The binder covers the face of a sheet on a DUF3786 domain-containing protein from unclassified Candidatus Omnitrophota. A tryptophan and several aliphatic side chains form a nonpolar patch there, bordered by loops and a largely acidic rim.

Target sequence: MGYEVALKKAWDTVQDAGIKQQYIKFLNDEYEIDYAEKNIISMSCNAPAKDFYKLLLLHYIANENKVLRLRRDEWISFKDMDGGEAYFPAFEKRAIGPILRKYGNNPAGIFERIKSFNAEKIGTGTAAISISAFPKIKVAVILWAKDDEFSADCNMLFNPEIKDILPTEDTAVLGGIIASLL

Starting minibinder: SSKDNYLSGIQILLNAMKSKMTEEQYEKYKKQIDDALADPNMSKSEVYKLIKTIKIEMEKIRKEKKEEEQ

Computed backbone of the complex, before any changes:
Amino acid sequence: MGYEVALKKAWDTVQDAGIKQQYIKFLNDEYEIDYAEKNIISMSCNAPAKDFYKLLLLHYIANENKVLRLRRDEWISFKDMDGGEAYFPAFEKRAIGPILRKYGNNPAGIFERIKSFNAEKIGTGTAAISISAFPKIKVAVILWAKDDEFSADCNMLFNPEIKDILPTEDTAVLGGIIASLL
Amino acid sequence: SSKDNYLSGIQILLNAMKSKMTEEQYEKYKKQIDDALADPNMSKSEVYKLIKTIKIEMEKIRKEKKEEEQ
């Protein structure tokens, strides 16, 4: 809610670094970055982005140049993030829980959402997708159906480079945004 | 079938974790999953027990790798 201090700091960081990037893809949208007015506009709805979206985008922009190339076929869990094991219950509640409530009885339902994202199916047979959340950040969602012997389960995984781009809190926010949009 | 969906899911998770494993560890679990996929007589309960075991082992491997990197 009170993002003003964090946003000012994030804008200062980007401007002090001399970053001039005008457009960035995030999930199912593209955002125009106005450095003069310190504003970020959703191109899909021609409106200012929400403050926590702005913060994610600015943190990504500030740090993505630390990553020169993506490792192929490698993933980490939220627990692998700094402090991620301690914060995992909160991440589970924000990101994993909502996905399980929506899709635990029908995991294949997430495939209808691929059309709305820069996403692709992983493997065959099960409900698993890889979402290109940002150009250098991928998020995998893998679902197991509820059964009479097993509870439904969901894994959310990230490319390892996310550790160099987003702080752990931002990664939890990203997971929550994805969960809300699926 | 539901057991095939579970086996496909654990296969995807195993592949996602491949870089954290030795060659021997990966091939061990891959073989178990492949054998289960190929066995029409393996019960649903046996498949679920296998998947639970593999998930526990993968979490153990993940924790050990993270500790080595610290």

All structures and binding changes here come from a model's assessment of each predicted interface, not from measurement.

The binder has 70 residues, and every residue cited with a higher number belongs to the target. The binder's first helix lies across Ile122, Ile142, Trp144 and Trp75, while its third runs from Asp147 and Phe150 to Lys79 and Asp80. Each variant is made from and compared with the reference, the best design so far, which is initially the starting design.

## Variant 1

N5I and G9E alter residues that only graze the target near Thr126, and Y48R replaces a ring resting on Phe150. Predicted affinity decreases sharply, and the binder cannot be placed reliably, so no single mutation can be blamed.

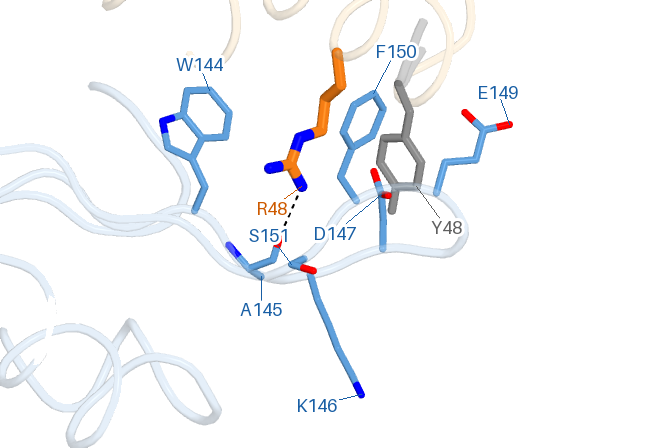
Y48R near Asp147 and Phe150, with the old side chain gray, the new one orange and target residues blue. Each close-up shows one of several predicted models, with close polar atoms joined by dashes; the text counts only contacts that most of the models share.

## Variant 2

Y6D and L13I change two residues lying against Trp144, with Tyr6 also hydrogen bonding to the Ala145 backbone. A16G removes a methyl group from beside Trp75. Predicted affinity decreases. The binder shifts, and although Asp6 still reaches Trp144, Ile13 and Gly16 hardly meet the target, suggesting a loss of nonpolar packing.

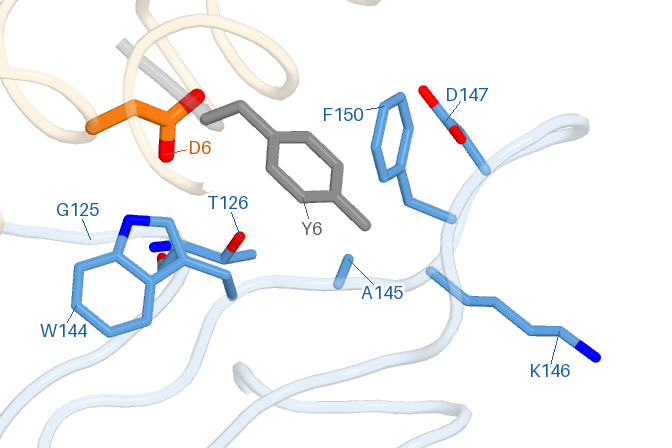
Y6D beside Trp144 and Ala145.

## Variant 3

N5E changes a residue skimming Gly125, Y6R replaces the ring on Trp144, and K66A shortens a lysine that reaches Lys79 and Asp80. The result is a decrease in predicted affinity. Glu5 meets Gly125 and Arg6 adds contacts with Phe150 and Ser151, but Ala66 loses hold of the target. That loss, with those of the Ile12–Ile122 contact and Lys44–Asp147 salt bridge, may outweigh the gains.

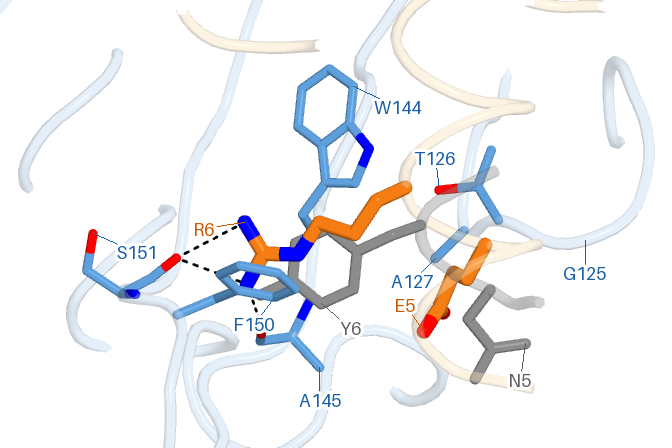
Y6R and N5E near Gly125, Trp144 and Phe150.

## Variant 4

S8Q enlarges a serine against Gly125 and Thr126, S45N changes one brushing Glu149, and K55I replaces a lysine that lies on Trp144 and pairs with Asp153. Predicted affinity decreases steeply. With no dependable pose, crowding at position 8 and the missing salt bridge remain only possible causes.

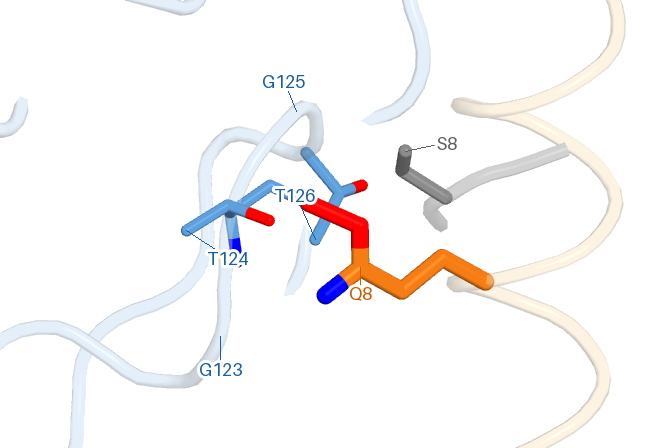
S8Q beside the target loop from Gly123 to Thr126.

## Variant 5

A16W adds bulk where alanine meets Trp75, K20E reverses the charge paired with Asp80, and Y48T removes the ring on Phe150. A large decrease in predicted affinity follows, and the model settles on no clear complex. Repulsion between Glu20 and Asp80 could contribute.

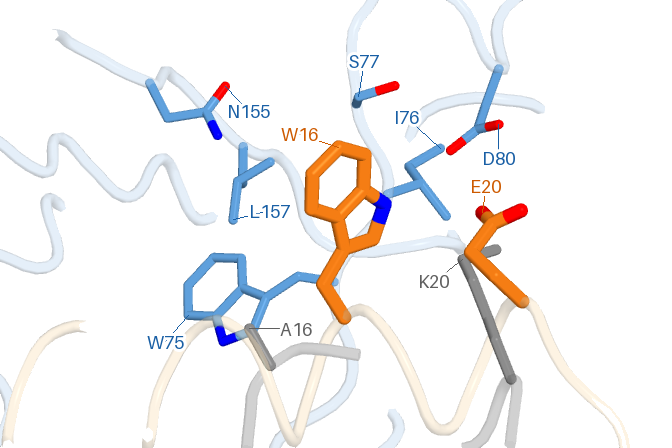
A16W and K20E near Trp75 and Asp80.

## Variant 6

L13A trims a leucine on Trp144, K44V removes the partner of Asp147 and Asp148, and K66H changes the contact with Lys79 and Asp80. Predicted affinity decreases greatly. The binder's placement becomes uncertain, perhaps because three separate attachment points change at once.

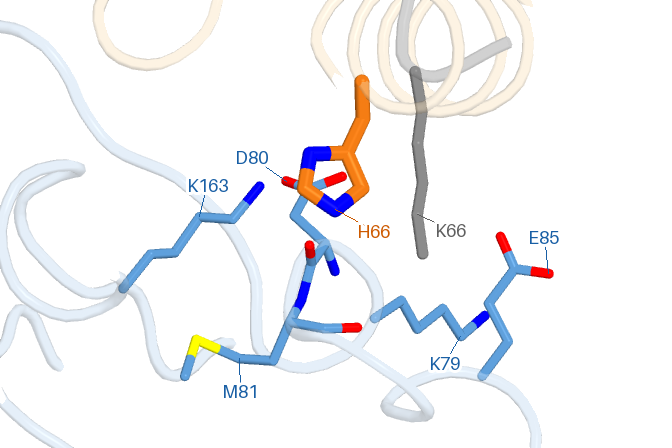
K66H laid onto the reference pose, near Lys79, Asp80 and Glu85.

## Variant 7

G9Y puts a ring where glycine sits just off Thr126, Ile142 and Trp144, while I12M replaces the side chain on Ile122 and Ile142. Predicted affinity decreases sharply. Tyr9 meets Ile142 and Trp144 and hydrogen bonds to Asn155, but the binder moves: Met12 lands on Trp75 and Leu157, Ala16 leaves Trp75, and Lys55 leaves Trp144. The ring may gain its contacts by displacing the helix.

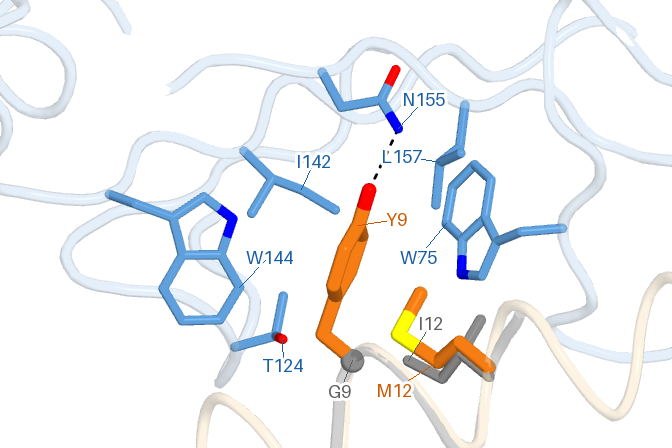
I12M and G9Y near Trp75, Ile142 and Trp144, with the old binder laid onto the new pose.

## Variant 8

A16G, K20M and Y48V change the residues facing Trp75, Asp80 and Phe150, respectively. The decrease in predicted affinity is large. Val48 still reaches Phe150, but Met20 touches Asp80 without a charge to pair with it, and Gly16 makes little contact. Ile12 also leaves Ile122 and Ile142, so the cost probably extends beyond the mutated sites.

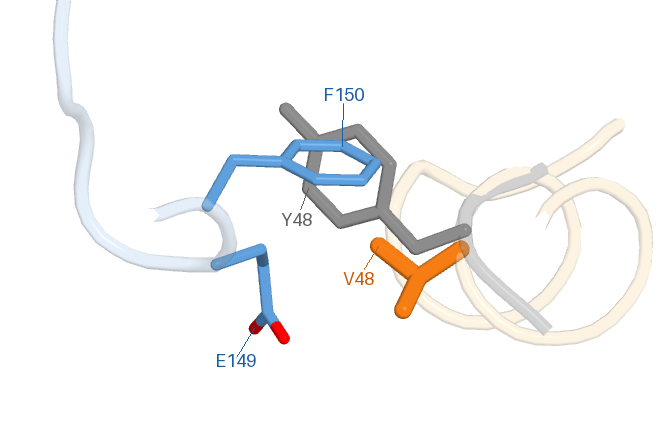
Y48V beside Glu149 and Phe150, with the old binder laid onto the new pose.

## Variant 9

I12M and L13F reshape the side chains covering Ile122, Ile142 and Trp144, and E59D shortens the partner of Lys79. Predicted affinity decreases steeply, leaving no trustworthy pose. Each mutation keeps its broad chemical class, which suggests that shape and reach matter here.

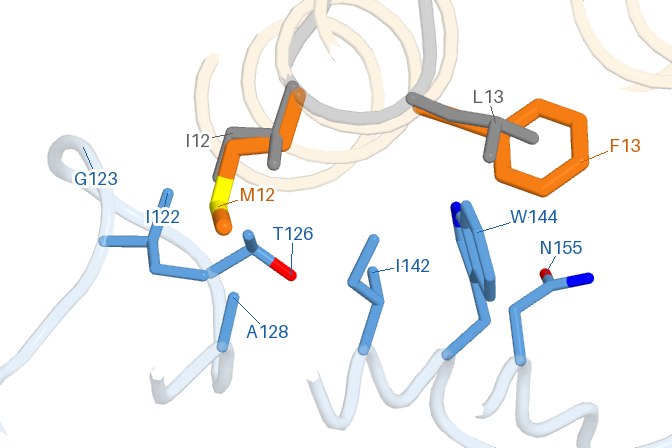
I12M and L13F laid onto the reference pose, near Ile122, Ile142 and Trp144.

## Variant 10

N5S shortens the residue grazing Gly125 and Thr126, and S19K replaces a serine against Glu74. Predicted affinity increases, and this variant becomes the reference. Ser5 hydrogen bonds to the Gly125 backbone, while Lys19 stays against Glu74. A small hydroxyl group plausibly suits the loop backbone, and a positive charge the acidic rim, but their contributions cannot be separated.

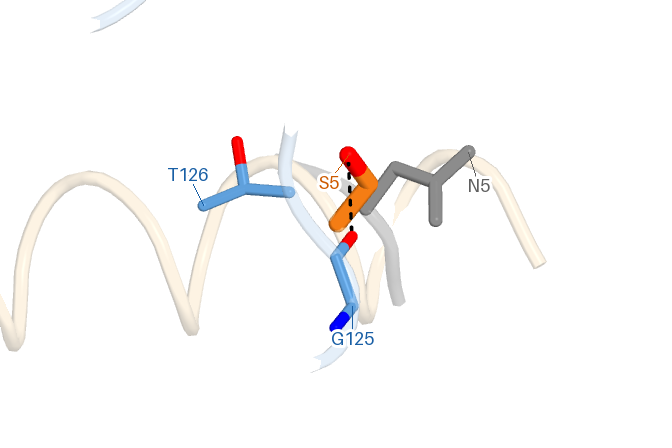
N5S beside Gly125 and Thr126.

## Variant 11

L37F changes a second-helix residue with no lasting target contact. Y48R replaces a tyrosine now touching Asp147, Glu149 and Phe150, and I51V trims a residue on Trp144. Predicted affinity decreases. Arg48 hydrogen bonds to the Ala145 and Ser151 backbones, but Val51 scarcely reaches Trp144 and Lys44 loses its salt bridge to Asp147. Phe37 might also disturb the binder's own packing.

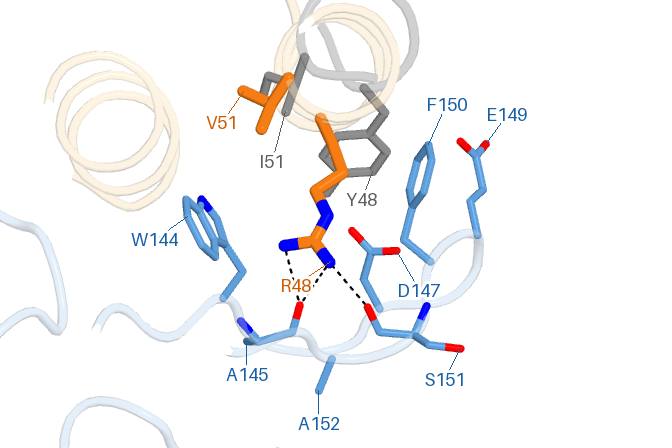
Y48R and I51V near Trp144, Ala145 and Phe150.

## Variant 12

S8E changes the serine on Gly125, L13I the leucine on Ile142, Trp144 and Asn155, and Y48E the tyrosine hydrogen bonded to Asp147. Together they bring a large decrease in predicted affinity. Glu8 bonds to the Gly125 backbone, but Ile13 misses Ile142 and Glu48 sits close to Glu149. Repulsion from this acidic loop is a likely contributor.

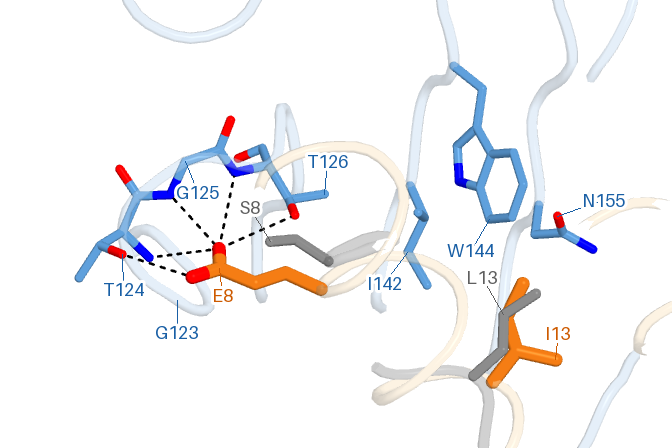
L13I and S8E near Gly125, Ile142 and Trp144.

## Variant 13

S2E changes a serine brushing Asp147, while Y48R and I51V again replace the residues on Phe150 and Trp144. Predicted affinity increases, and all three mutations pass into the reference. Arg48 lies on Phe150, bonds to the Ala145 backbone and forms a salt bridge with Asp147, and Val51 stays against Trp144.

Arginine seems suited to this acidic, aromatic loop, but it is not sufficient by itself. This design differs from variant 11 only in having Glu2 and keeping Leu37. Glu2 merely skims Ala145, so direct contacts do not reveal which difference matters.

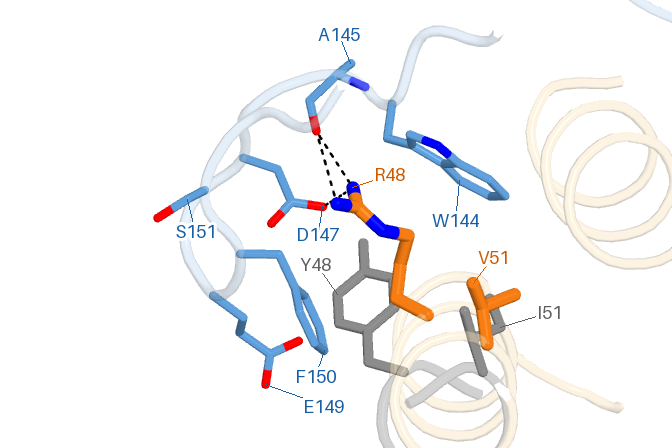
Y48R and I51V near Trp144, Asp147 and Phe150.

## Variant 14

Y6N replaces the ring on Trp144, V47G changes a residue with no stable target contact, and K55M removes the charge from a side chain touching Trp144 and paired with Asp153. An increase in predicted affinity makes this the new reference.

Asn6 stays on Trp144 and gains a backbone hydrogen bond to it, and Met55 lies against Trp144 and Asp153. Arg48 switches from Asp147 to Asp153, which Lys52 also engages. Methionine may preserve lysine's nonpolar reach while these neighbours take over the charge pairing, though no mutation is tested alone.

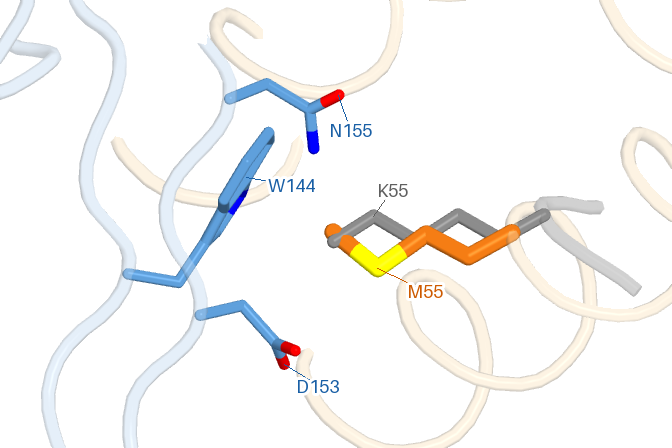
K55M beside Trp144, Asp153 and Asn155.

## Variant 15

D4T changes a residue in slight contact with Thr124, and S5L replaces the serine hydrogen bonded to Gly125 and Thr126. Predicted affinity decreases. Thr4 has no persistent partner and Leu5 only brushes Trp144, so losing the hold on the loop is the likeliest cause.

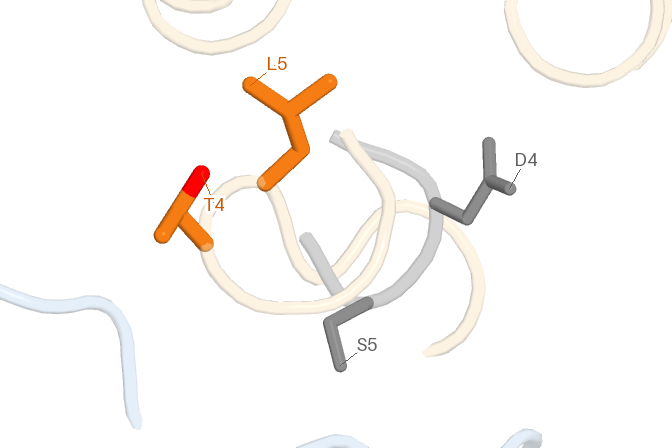
S5L and D4T, with the old binder laid onto the new pose and no target residue close enough to draw.

## Variant 16

G9W adds a large ring where glycine approaches Thr126, Ile142 and Trp144, and K20H replaces the lysine paired with Asp80. Predicted affinity decreases greatly, and no reliable pose emerges. As in variants 1 and 7, there may be too little room for a large side chain at position 9, although a mostly neutral histidine would also pair poorly with Asp80.

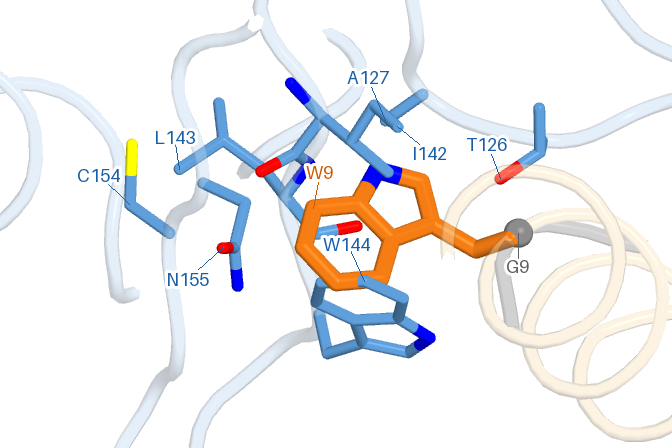
G9W laid onto the reference pose, near Thr126, Ile142 and Trp144.

## Variant 17

K19H replaces a lysine now paired with Glu74, V51F enlarges the valine on Trp144, and R62D replaces an arginine contacting Ser77, Lys79 and Asp80. Predicted affinity decreases sharply. His19 hydrogen bonds to Asp80, but Phe51 and Asp62 do not engage the target, and Met55 comes off Trp144. Both lost salt bridges and disturbed packing probably contribute.

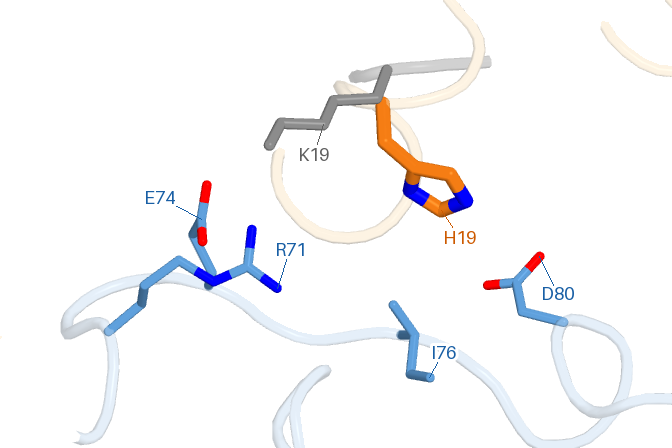
K19H near Arg71, Glu74 and Asp80.

## Variant 18

S5I replaces the serine bonded to Gly125 and Thr126, R48E reverses the charge paired with Asp153, and K49A trims a lysine on Phe150. There is a large decrease in predicted affinity, and the binder has no well-defined position. Lost hydrogen bonding and repulsion at Glu48 would be consistent with variants 15 and 12.

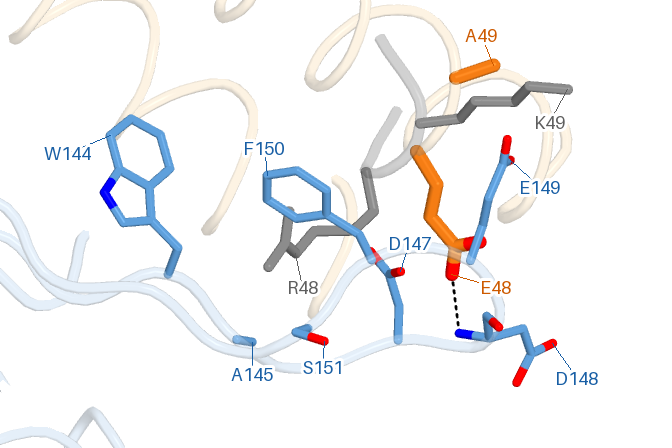
R48E and K49A near Trp144, Asp147, Glu149 and Phe150.

## The resulting design

The best design is variant 14, with a large increase in predicted affinity over the start. It carries S2E, N5S, Y6N, S19K, V47G, Y48R, I51V and K55M.

Final sequence: SEKDSNLSGIQILLNAMKKKMTEEQYEKYKKQIDDALADPNMSKSEGRKLVKTIMIEMEKIRKEKKEEEQ

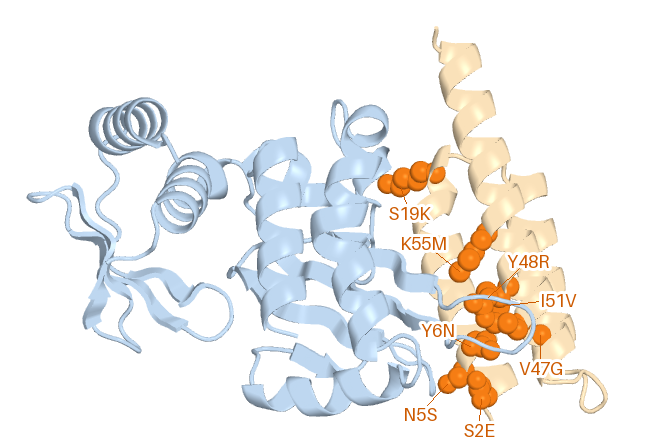
The final complex, with the target pale blue, the binder pale orange and side chains that differ from the start as orange spheres.

## What the target wants

Every variant combines mutations, so preferences at single positions are inferences. The predictions favor a closely fitted nonpolar centre: Ile12 on Ile122 and Ile142, Leu13 on Asn155 and Leu157, Ala16 on Trp75, and Val51 and Met55 on Trp144. Near the start of the first helix they favor small polar residues, with Ser5 and Ser8 hydrogen bonding to the loop from Thr124 to Thr126 and Asn6 lying against Trp144.

Around that centre, they favor long, positively charged side chains. Arg48 and Lys52 both rest on Phe150 and pair with Asp153, Lys19 pairs with Glu74, and Lys20 and Arg62 pair with Asp80. Glu59 supplies the opposite charge for Lys79.

The predictions argue against bulk in place of Gly9, where all three replacements occur in much poorer variants, and against reshaping Ile12, Leu13 or Ala16. They also disfavor a large hydrophobic residue at position 5, an aromatic ring at 51, an acid at 48 or 62, and giving up the positive charge at 20.